# Side-chain replacements in a minibinder against a Paenibacillus thioredoxin

A loop tyrosine, set among aspartate and glutamate side chains, was the most distinctive residue of the site on the target, a thiol reductase thioredoxin from Paenibacillus. The binder was a helical minibinder of 78 residues. Binding was never measured, and all structures and outcomes described here were computed.

Target sequence: MKSLNSVEQVREEIQSKRLQLLLLKMHNCSVCEAVQPQTARLLEDYPQIAGAYIYVEDAPELASEYLIFTSPVLILFYEGKEVYRAARFIRFAELEQQLEGYASLLES

Starting binder: QSQLERIIDRLLEMGEQLGNKRAIKIAKQLKRLYDAGNTDAEAYAKLFDEFIAAVKDDPNAALSAAAKKKRFLRLLAQ

Here is the predicted structure of the unmutated complex.
């Protein structure tokens, strides 16, 4: 997954990719460290979906802008707009359904 | 390893993690069709539906298998 380190990089990534999955994580977060490799594995099946992560501490504006109250948070952006999110305890089967649905739209 | 074959291998892994002998058998049938070069979408769809039915007691497994069926058939049609 691509590493981002500023709010400007996050905005550029969201606007430049048709389909972007963003992982918002925090330092000293064991759940975040378990979620990231599972997210990366899932994205192996969806090469058309851009994957990136950021530590919220590196871009604190994201917390108010995207209403981040916990970590980790996964946000799916389609054509620059948030269309799905999962927080804290990620249900990967539900995430997979969302990724498949939106990946199908890109190929139509 | 192709994307089609990887999807089948993930179903086999799922069956093994669940200890579900029927699901493992069906995933192996999918692999045999794939290894034979079969391109009959209906044959694959039937086996995917049997797999989903075999894992129905685990709603997360059934949901993931359904997503994998959709992905497999989409890629097969390309």
């Amino acid at each position: 997954m691509k590493s981002l380190n500023s709010v400007e990089q996050v905005r550029e990534e969201i606007q430049s990719k048709r389909l972007q999955l963003l992982l918002l994580k925090m330092h000293n977060c064991s759940v975040c460290e378990a979620v990231q490799p599972q997210t990366a594995r899932l994205l192996e099946d969806y090469p058309q979906i851009a994957g990136a992560y950021i530590y919220v501490e590196d871009a604190p504006e994201l917390a108010s802008e995207y209403l981040i109250f916990t970590s980790p948070v996964l946000i799916l952006f389609y054509e620059g707009k948030e269309v799905y999110r999962a927080a804290r305890f990620i249900r990967f089967a539900e995430l997979e359904q969302q990724l498949e649905g939106y990946a199908s739209l890109l190929e139509s | 390893q192709s994307q089609l074959e990887r999807i089948i291998d993930r179903l086999l892994e799922m069956g093994e993690q669940l200890g579900n002998k029927r699901a493992i058998k069906i995933a192996k049938q999918l692999k045999r069709l794939y290894d034979a070069g079969n391109t009959d979408a209906e044959a694959y769809a039937k086996l995917f539906d049997e797999f989903i039915a075999a894992v129905k007691d685990d709603p997360n497994a059934a949901l993931s298998a359904a997503a994998k069926k959709k992905r497999f058939l989409r890629l097969l049609a390309q």

From helix 1 of the binder, R6 and R10 formed salt bridges with the target's E44 and D45 patch. Binder helix 4 ran along the target from A93 to E107, with its R71 resting against the target's D45 and the tyrosine, Y46. Each variant was made from, and compared with, the parent sequence, meaning the best design up to that point. All replacements were in the binder.

## Helix 4 along the acidic surface

The first variant combined K to E at position 70 with R to Q at position 71, and predicted affinity fell sharply. In the parent, K70 had lain against target E100, while R71 had contacted target Y46 and hydrogen bonded to the backbone of D45. The variant could not be placed reliably. Losing positive charge beside an acidic surface was a plausible cause, although this pair did not separate the two replacements.

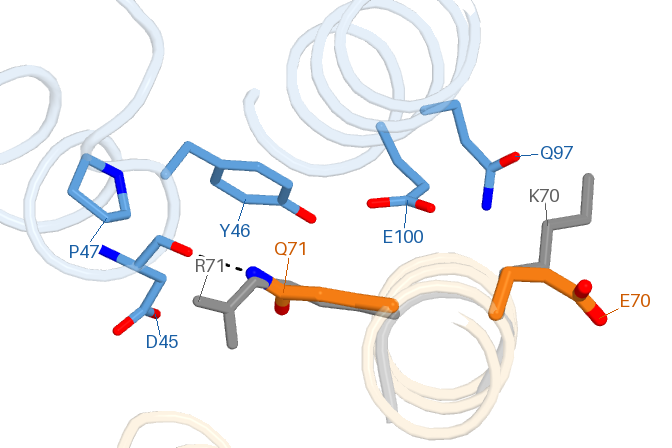
K to E at position 70 and R to Q at position 71 near target D45, Y46 and E100, with old side chains gray, new ones orange and target residues blue. Dashes in these pictures mark polar contacts in a single prediction; the text goes by what most predictions agree on, which may be fewer bonds.

With N to E at position 60, the modelled interface improved. The asparagine, early in helix 4, had only grazed target A93, whereas the longer glutamate packed against it. That closer fit apparently outweighed the like charge of nearby target E94. E60 was carried forward.

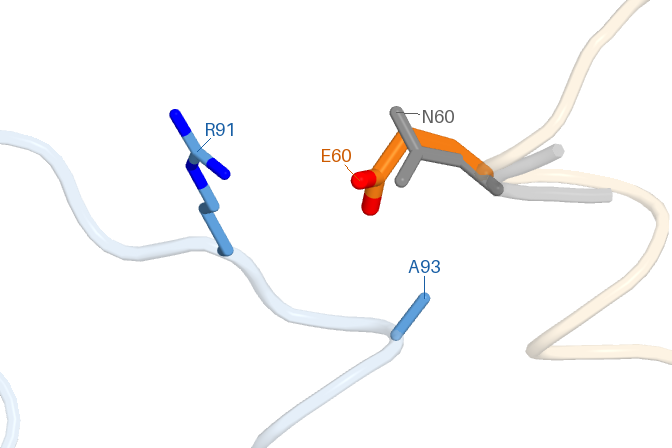
N to E at position 60, beside target R91 and A93.

Pairing Q to R at position 3 with L to F at position 63 was predicted to destabilize the complex severely. Q3, in helix 1, had made only glancing contact with target D45 and P47. L63 had been more engaged, lying against target A93, E94 and Q97, with a backbone hydrogen bond to Q97. This made the leucine's loss the likelier cause, but the variant gave no dependable binding arrangement to inspect.

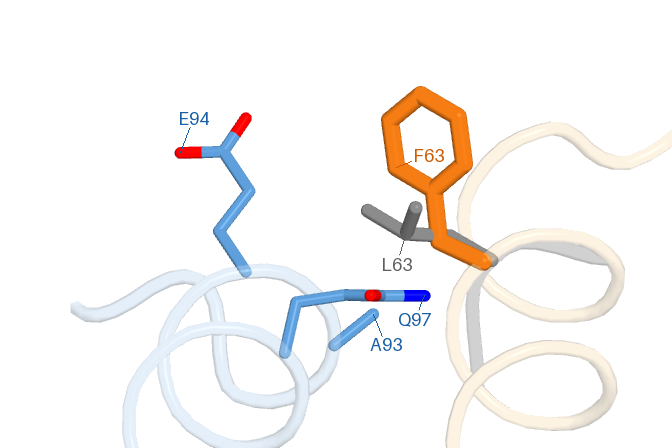
L to F at position 63, with target A93, E94 and Q97.

K to R at position 68 was expected to give a weaker binder. Both side chains formed a salt bridge from helix 4 to target E96, so the contacts did not explain the difference. Lysine was retained.

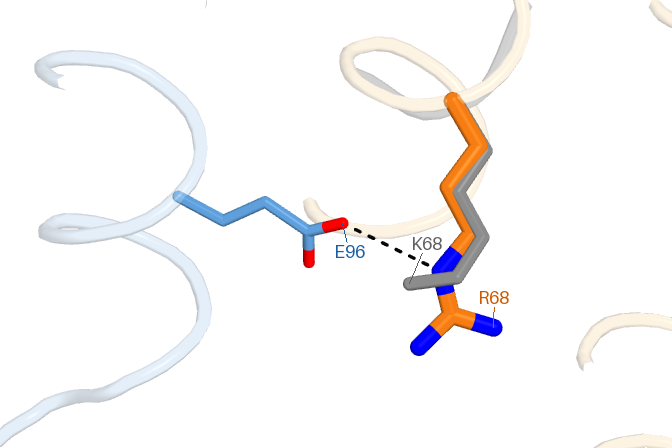
K to R at position 68, opposite target E96.

## Helix 1 and the middle and end of helix 4

Predicted affinity fell steeply with R to L at position 10. The helix 1 arginine had formed salt bridges with target E44 and D45 while lying against the like-charged target R41. Leucine could offer no such charge pairing, which probably explained why the variant had no well-defined position on the target.

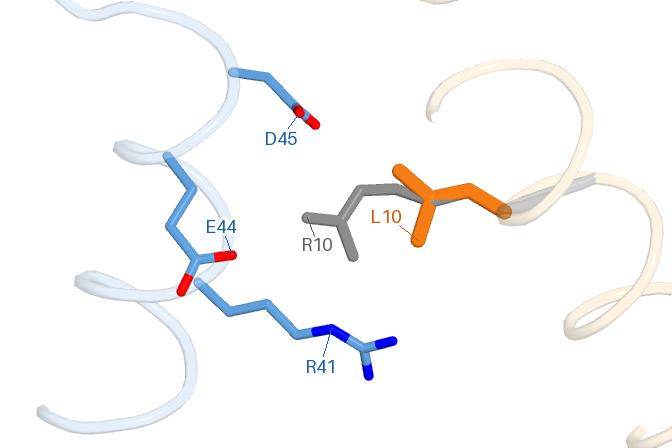
R to L at position 10, with the variant overlaid on the parent's pose near target R41, E44 and D45.

A to N at position 66, together with R to A at position 74, left predicted affinity essentially unchanged. Either residue at position 66 merely brushed target Q97. R74 had contacted target S104 and formed salt bridges with E100 and E107, whereas alanine scarcely reached E107. Binder A67 also lost its packing against target Q97. However, binder R71 took up salt bridges with E100 and E107, suggesting that a neighbouring arginine could compensate. Neither replacement was kept.

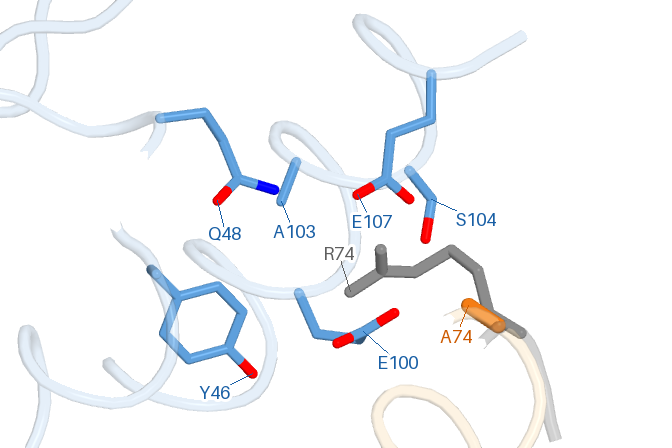
R to A at position 74, with target residues including E100, S104 and E107.

The modelled interface deteriorated with R to G at position 10. The salt bridges from this position to target E44 and D45 disappeared, and the binder adopted a different pose in which the glycine lightly touched target R91. The arginine therefore seemed to help set the binder's orientation.

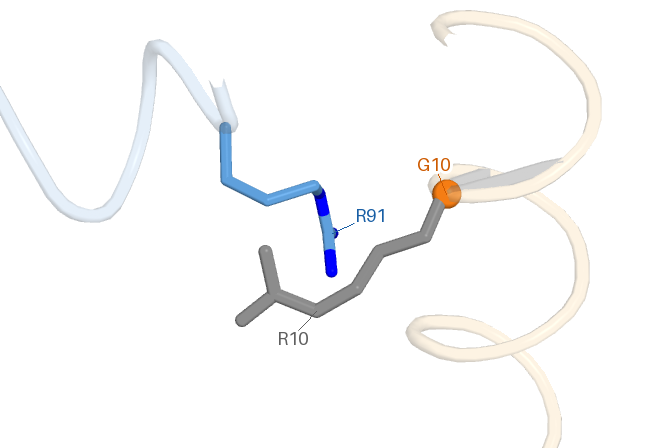
R to G at position 10 near target R91, with the parent binder overlaid on the new pose.

A to Y at position 67 was expected to produce a much weaker binder. The alanine, in the middle of helix 4, had fitted against target E96 and Q97, and no convincing complex emerged with tyrosine. An aromatic ring was probably too large for a place where the two helices approached so closely.

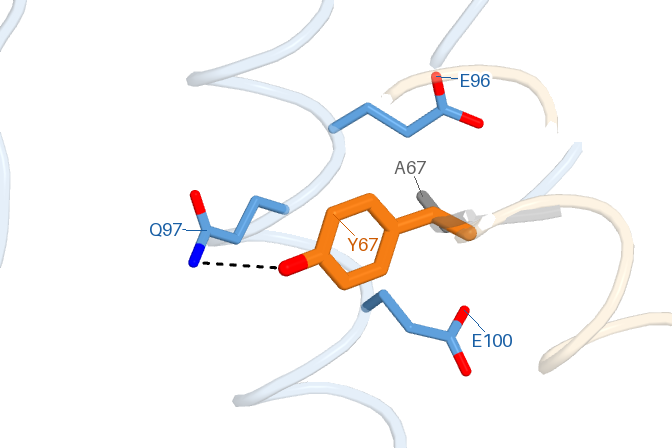
A to Y at position 67, facing target E96, Q97 and E100.

## The C-terminus and the contacts around target D45

When K to E at position 25 was combined with Q to R at position 78, predicted affinity rose. Position 25, in helix 2, had no persistent contact with the target before or after. At the binder's C-terminus, a hydrogen bond from glutamine to target E107 became a salt bridge from arginine. The new charge pair offered a reasonable explanation, but neither replacement was tested alone. Both entered the parent sequence.

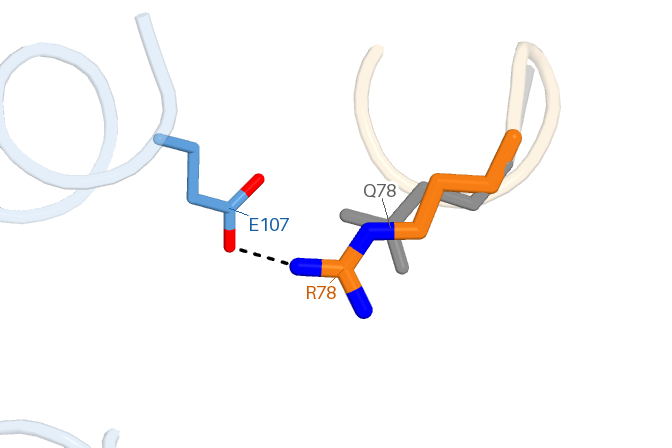
Q to R at position 78, next to target E107.

R to E at position 71 was predicted to destabilize the complex greatly. In this parent, the arginine had rested against target D45, Y46 and E100. The variant could not be positioned with confidence, consistent with repulsion between the new carboxylate and the acidic residues around the tyrosine.

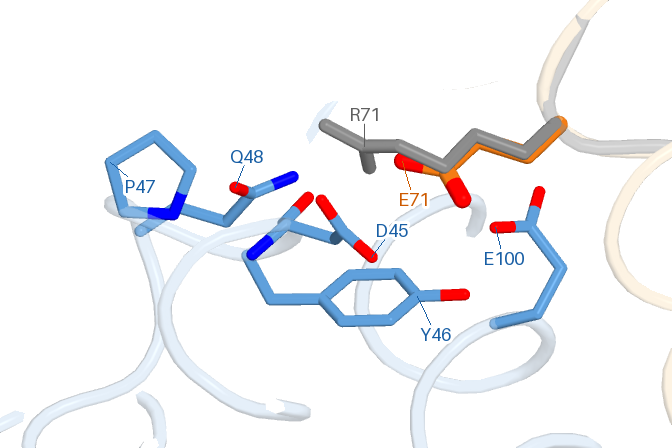
R to E at position 71, with the variant overlaid on the parent's pose near target D45, Y46 and E100.

With R to Y at position 10, the modelled interface deteriorated markedly. Tyrosine could not reproduce the arginine's salt bridges to target E44 and D45, and the binder's placement became uncertain. Taken with leucine and glycine, this suggested that the position needed positive charge, for which bulk and a hydroxyl group were no substitute.

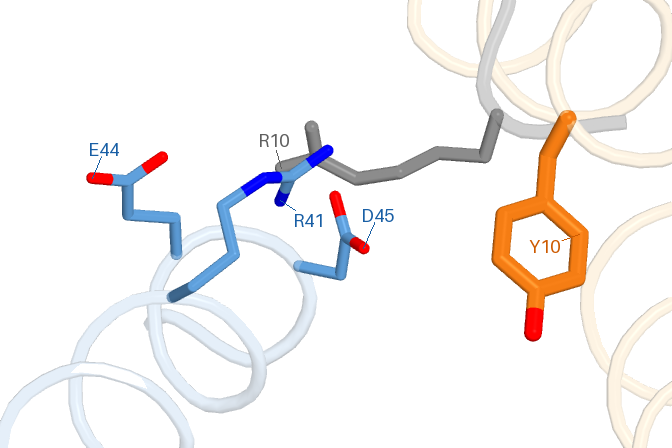
R to Y at position 10, alongside target R41, E44 and D45.

## Helix 4 opposite target A93 to E100

A to T at position 67 was predicted to stabilize the complex. Alanine had contacted target E96 and Q97, while threonine lay against E96 and E100. Nearby, binder L63 lost its packing and backbone hydrogen bond to target Q97, and binder K70 eased away from target E100. A small polar side chain may have suited this tight, acidic spot well enough to offset those losses. T67 was carried forward.

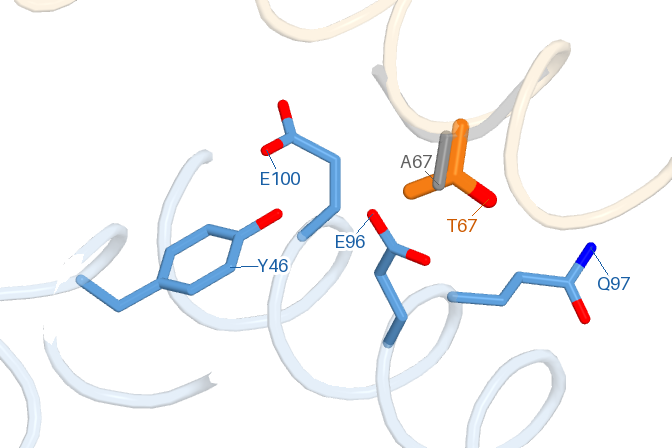
A to T at position 67, among target Y46, E96, Q97 and E100.

Made alone, L to F at position 63 caused a large fall in predicted affinity. Phenylalanine kept the leucine's contacts with target A93 and E94 and also reached Q97, so no lost contact accounted for the result. The rigid ring may have fitted the surface less well. This replacement could thus have been enough to explain the earlier result when it was paired with arginine at position 3.

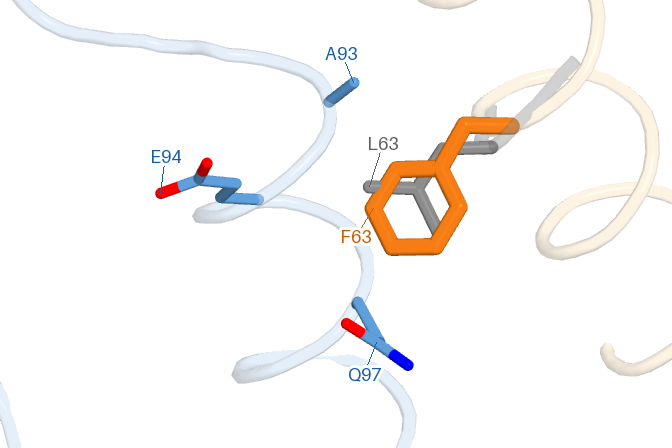
L to F at position 63, against target A93, E94 and Q97.

K to E at position 70 made no appreciable difference to the modelled interface, and the parent kept its lysine. Both side chains only skimmed target E100. This tolerance pointed to the loss of R71 as the main problem in the first variant, with the caveat that K70 had been more closely packed in the starting binder.

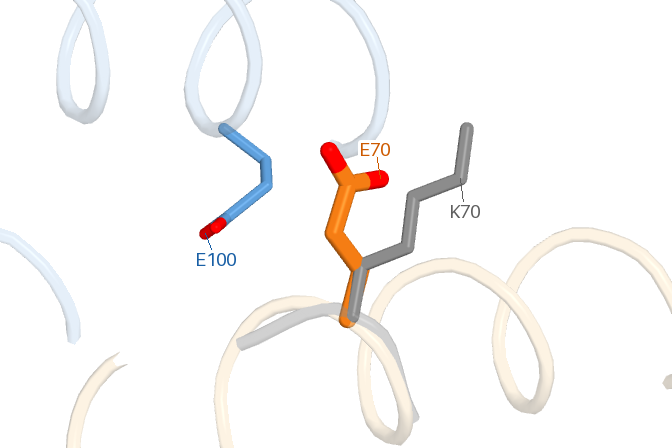
K to E at position 70, near target E100.

A variant carrying L to F at position 63 and T to A at position 67 was expected to be a far weaker binder. The restored alanine again met target E96 and Q97, while phenylalanine lay on target A93 and made a backbone hydrogen bond to Q97. Shrinking the side chain one helical turn away evidently did not make the ring acceptable.

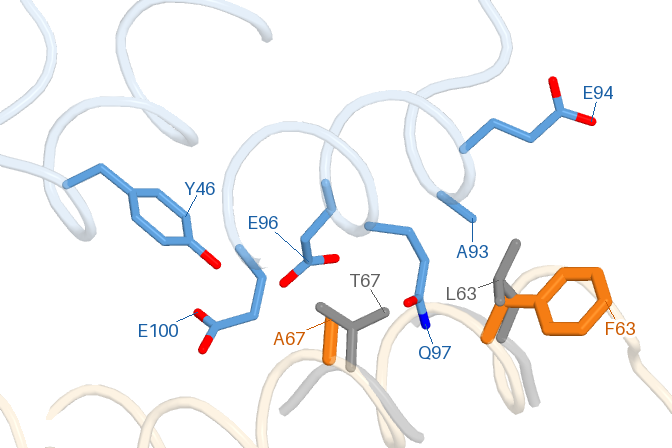
L to F at position 63 and T to A at position 67, with target A93, E94, E96, Q97 and E100.

Predicted affinity also fell heavily with L to N at position 63 and T to K at position 67. In the parent, leucine had covered target A93 and E94, and threonine had met E96 and E100. No reliable arrangement was found for the variant. Asparagine may have offered too little nonpolar surface, or lysine may have been too long despite its complementary charge, but their effects could not be separated.

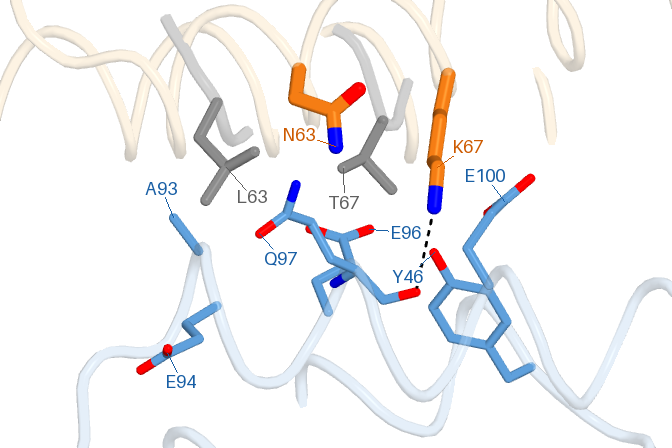
L to N at position 63 and T to K at position 67, with target A93, E94, E96, Q97 and E100.

## Contacts near target Y46 and R91

R to L at position 71 made the modelled interface deteriorate severely. The arginine had lain against target D45, Y46 and E100, engaging D45 through both a salt bridge and a hydrogen bond to its backbone. With leucine, the complex was poorly defined, suggesting that nonpolar contact alone could not replace these polar interactions.

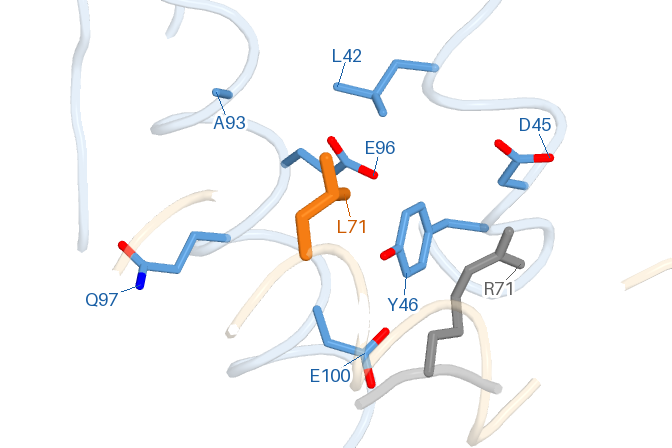
R to L at position 71, with the variant overlaid on the parent's pose beside target D45, Y46 and E100.

E to Y at position 60 was predicted to destabilize the complex. In this parent, the glutamate had formed a salt bridge with target R91 as well as touching A93. Tyrosine spread across target R91, A93 and E94 and hydrogen bonded to R91. The broader packing apparently did not repay the lost charge pair, and glutamate stayed.

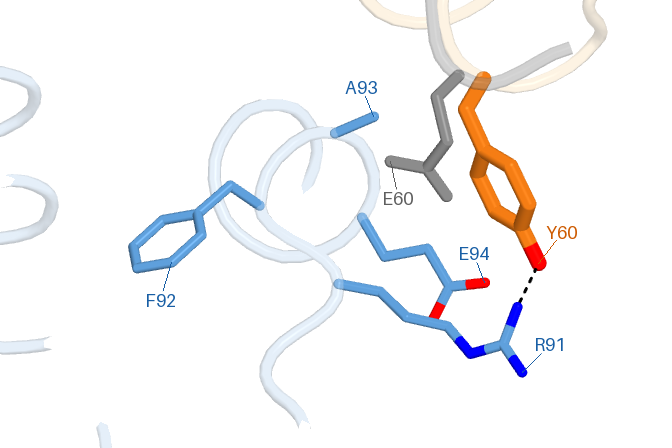
E to Y at position 60, with target R91, F92, A93 and E94.

With K to N at position 70 and R to N at position 71, predicted affinity fell. N70 settled against target E100. N71 preserved the hydrogen bond to the target's D45 backbone and the contact with Y46, but lost the salt bridge and the packing against D45 and E100. Elsewhere, binder Q3 gained packing against target P47, as did binder K68 against target E96. The surviving hydrogen bond may have made this setback milder than the others involving position 71, although the asparagines were not tested separately. Neither was adopted.

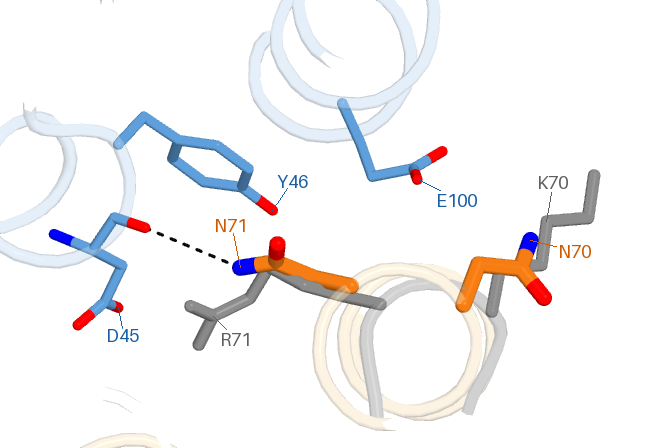
K to N at position 70 and R to N at position 71, near target D45, Y46 and E100.

## The interface as a whole

The best design carried K to E at position 25, N to E at position 60, A to T at position 67 and Q to R at position 78. It was expected to be a much stronger binder than the starting sequence, and its interface was predicted with confidence.

Final binder: QSQLERIIDRLLEMGEQLGNKRAIEIAKQLKRLYDAGNTDAEAYAKLFDEFIAAVKDDPEAALSAATKKKRFLRLLAR

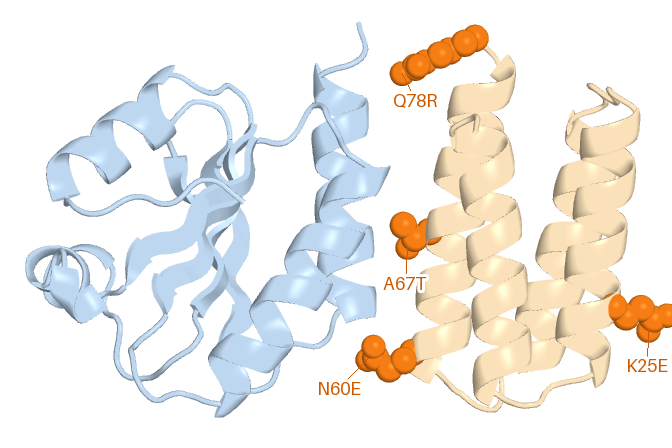
The whole final complex, with the target pale blue, the binder pale orange and side chains that differ from the start shown as orange spheres.

Overall, the predictions favored a binder that met this acidic target with basic side chains arranged around a closely fitted stretch of helix 4. Arginine was preferred at position 10, opposite target E44 and D45, and at position 71, beside target D45 and Y46. The close fit was best served by leucine at position 63 and a small residue at position 67, with threonine ahead of alanine.

Around these positions, the models favored glutamate at 60 near target R91 and lysine over arginine at 68 opposite target E96. Arginine at 78, facing target E107, was favored in combination with glutamate at 25. Binder R6 and E13 formed salt bridges with target D45 and R41, respectively, but were never varied, while positions 66, 70 and 74 tolerated some change. The predictions argued against aromatic rings at positions 60, 63 and 67, and against giving up the positive charge at position 10 or 71.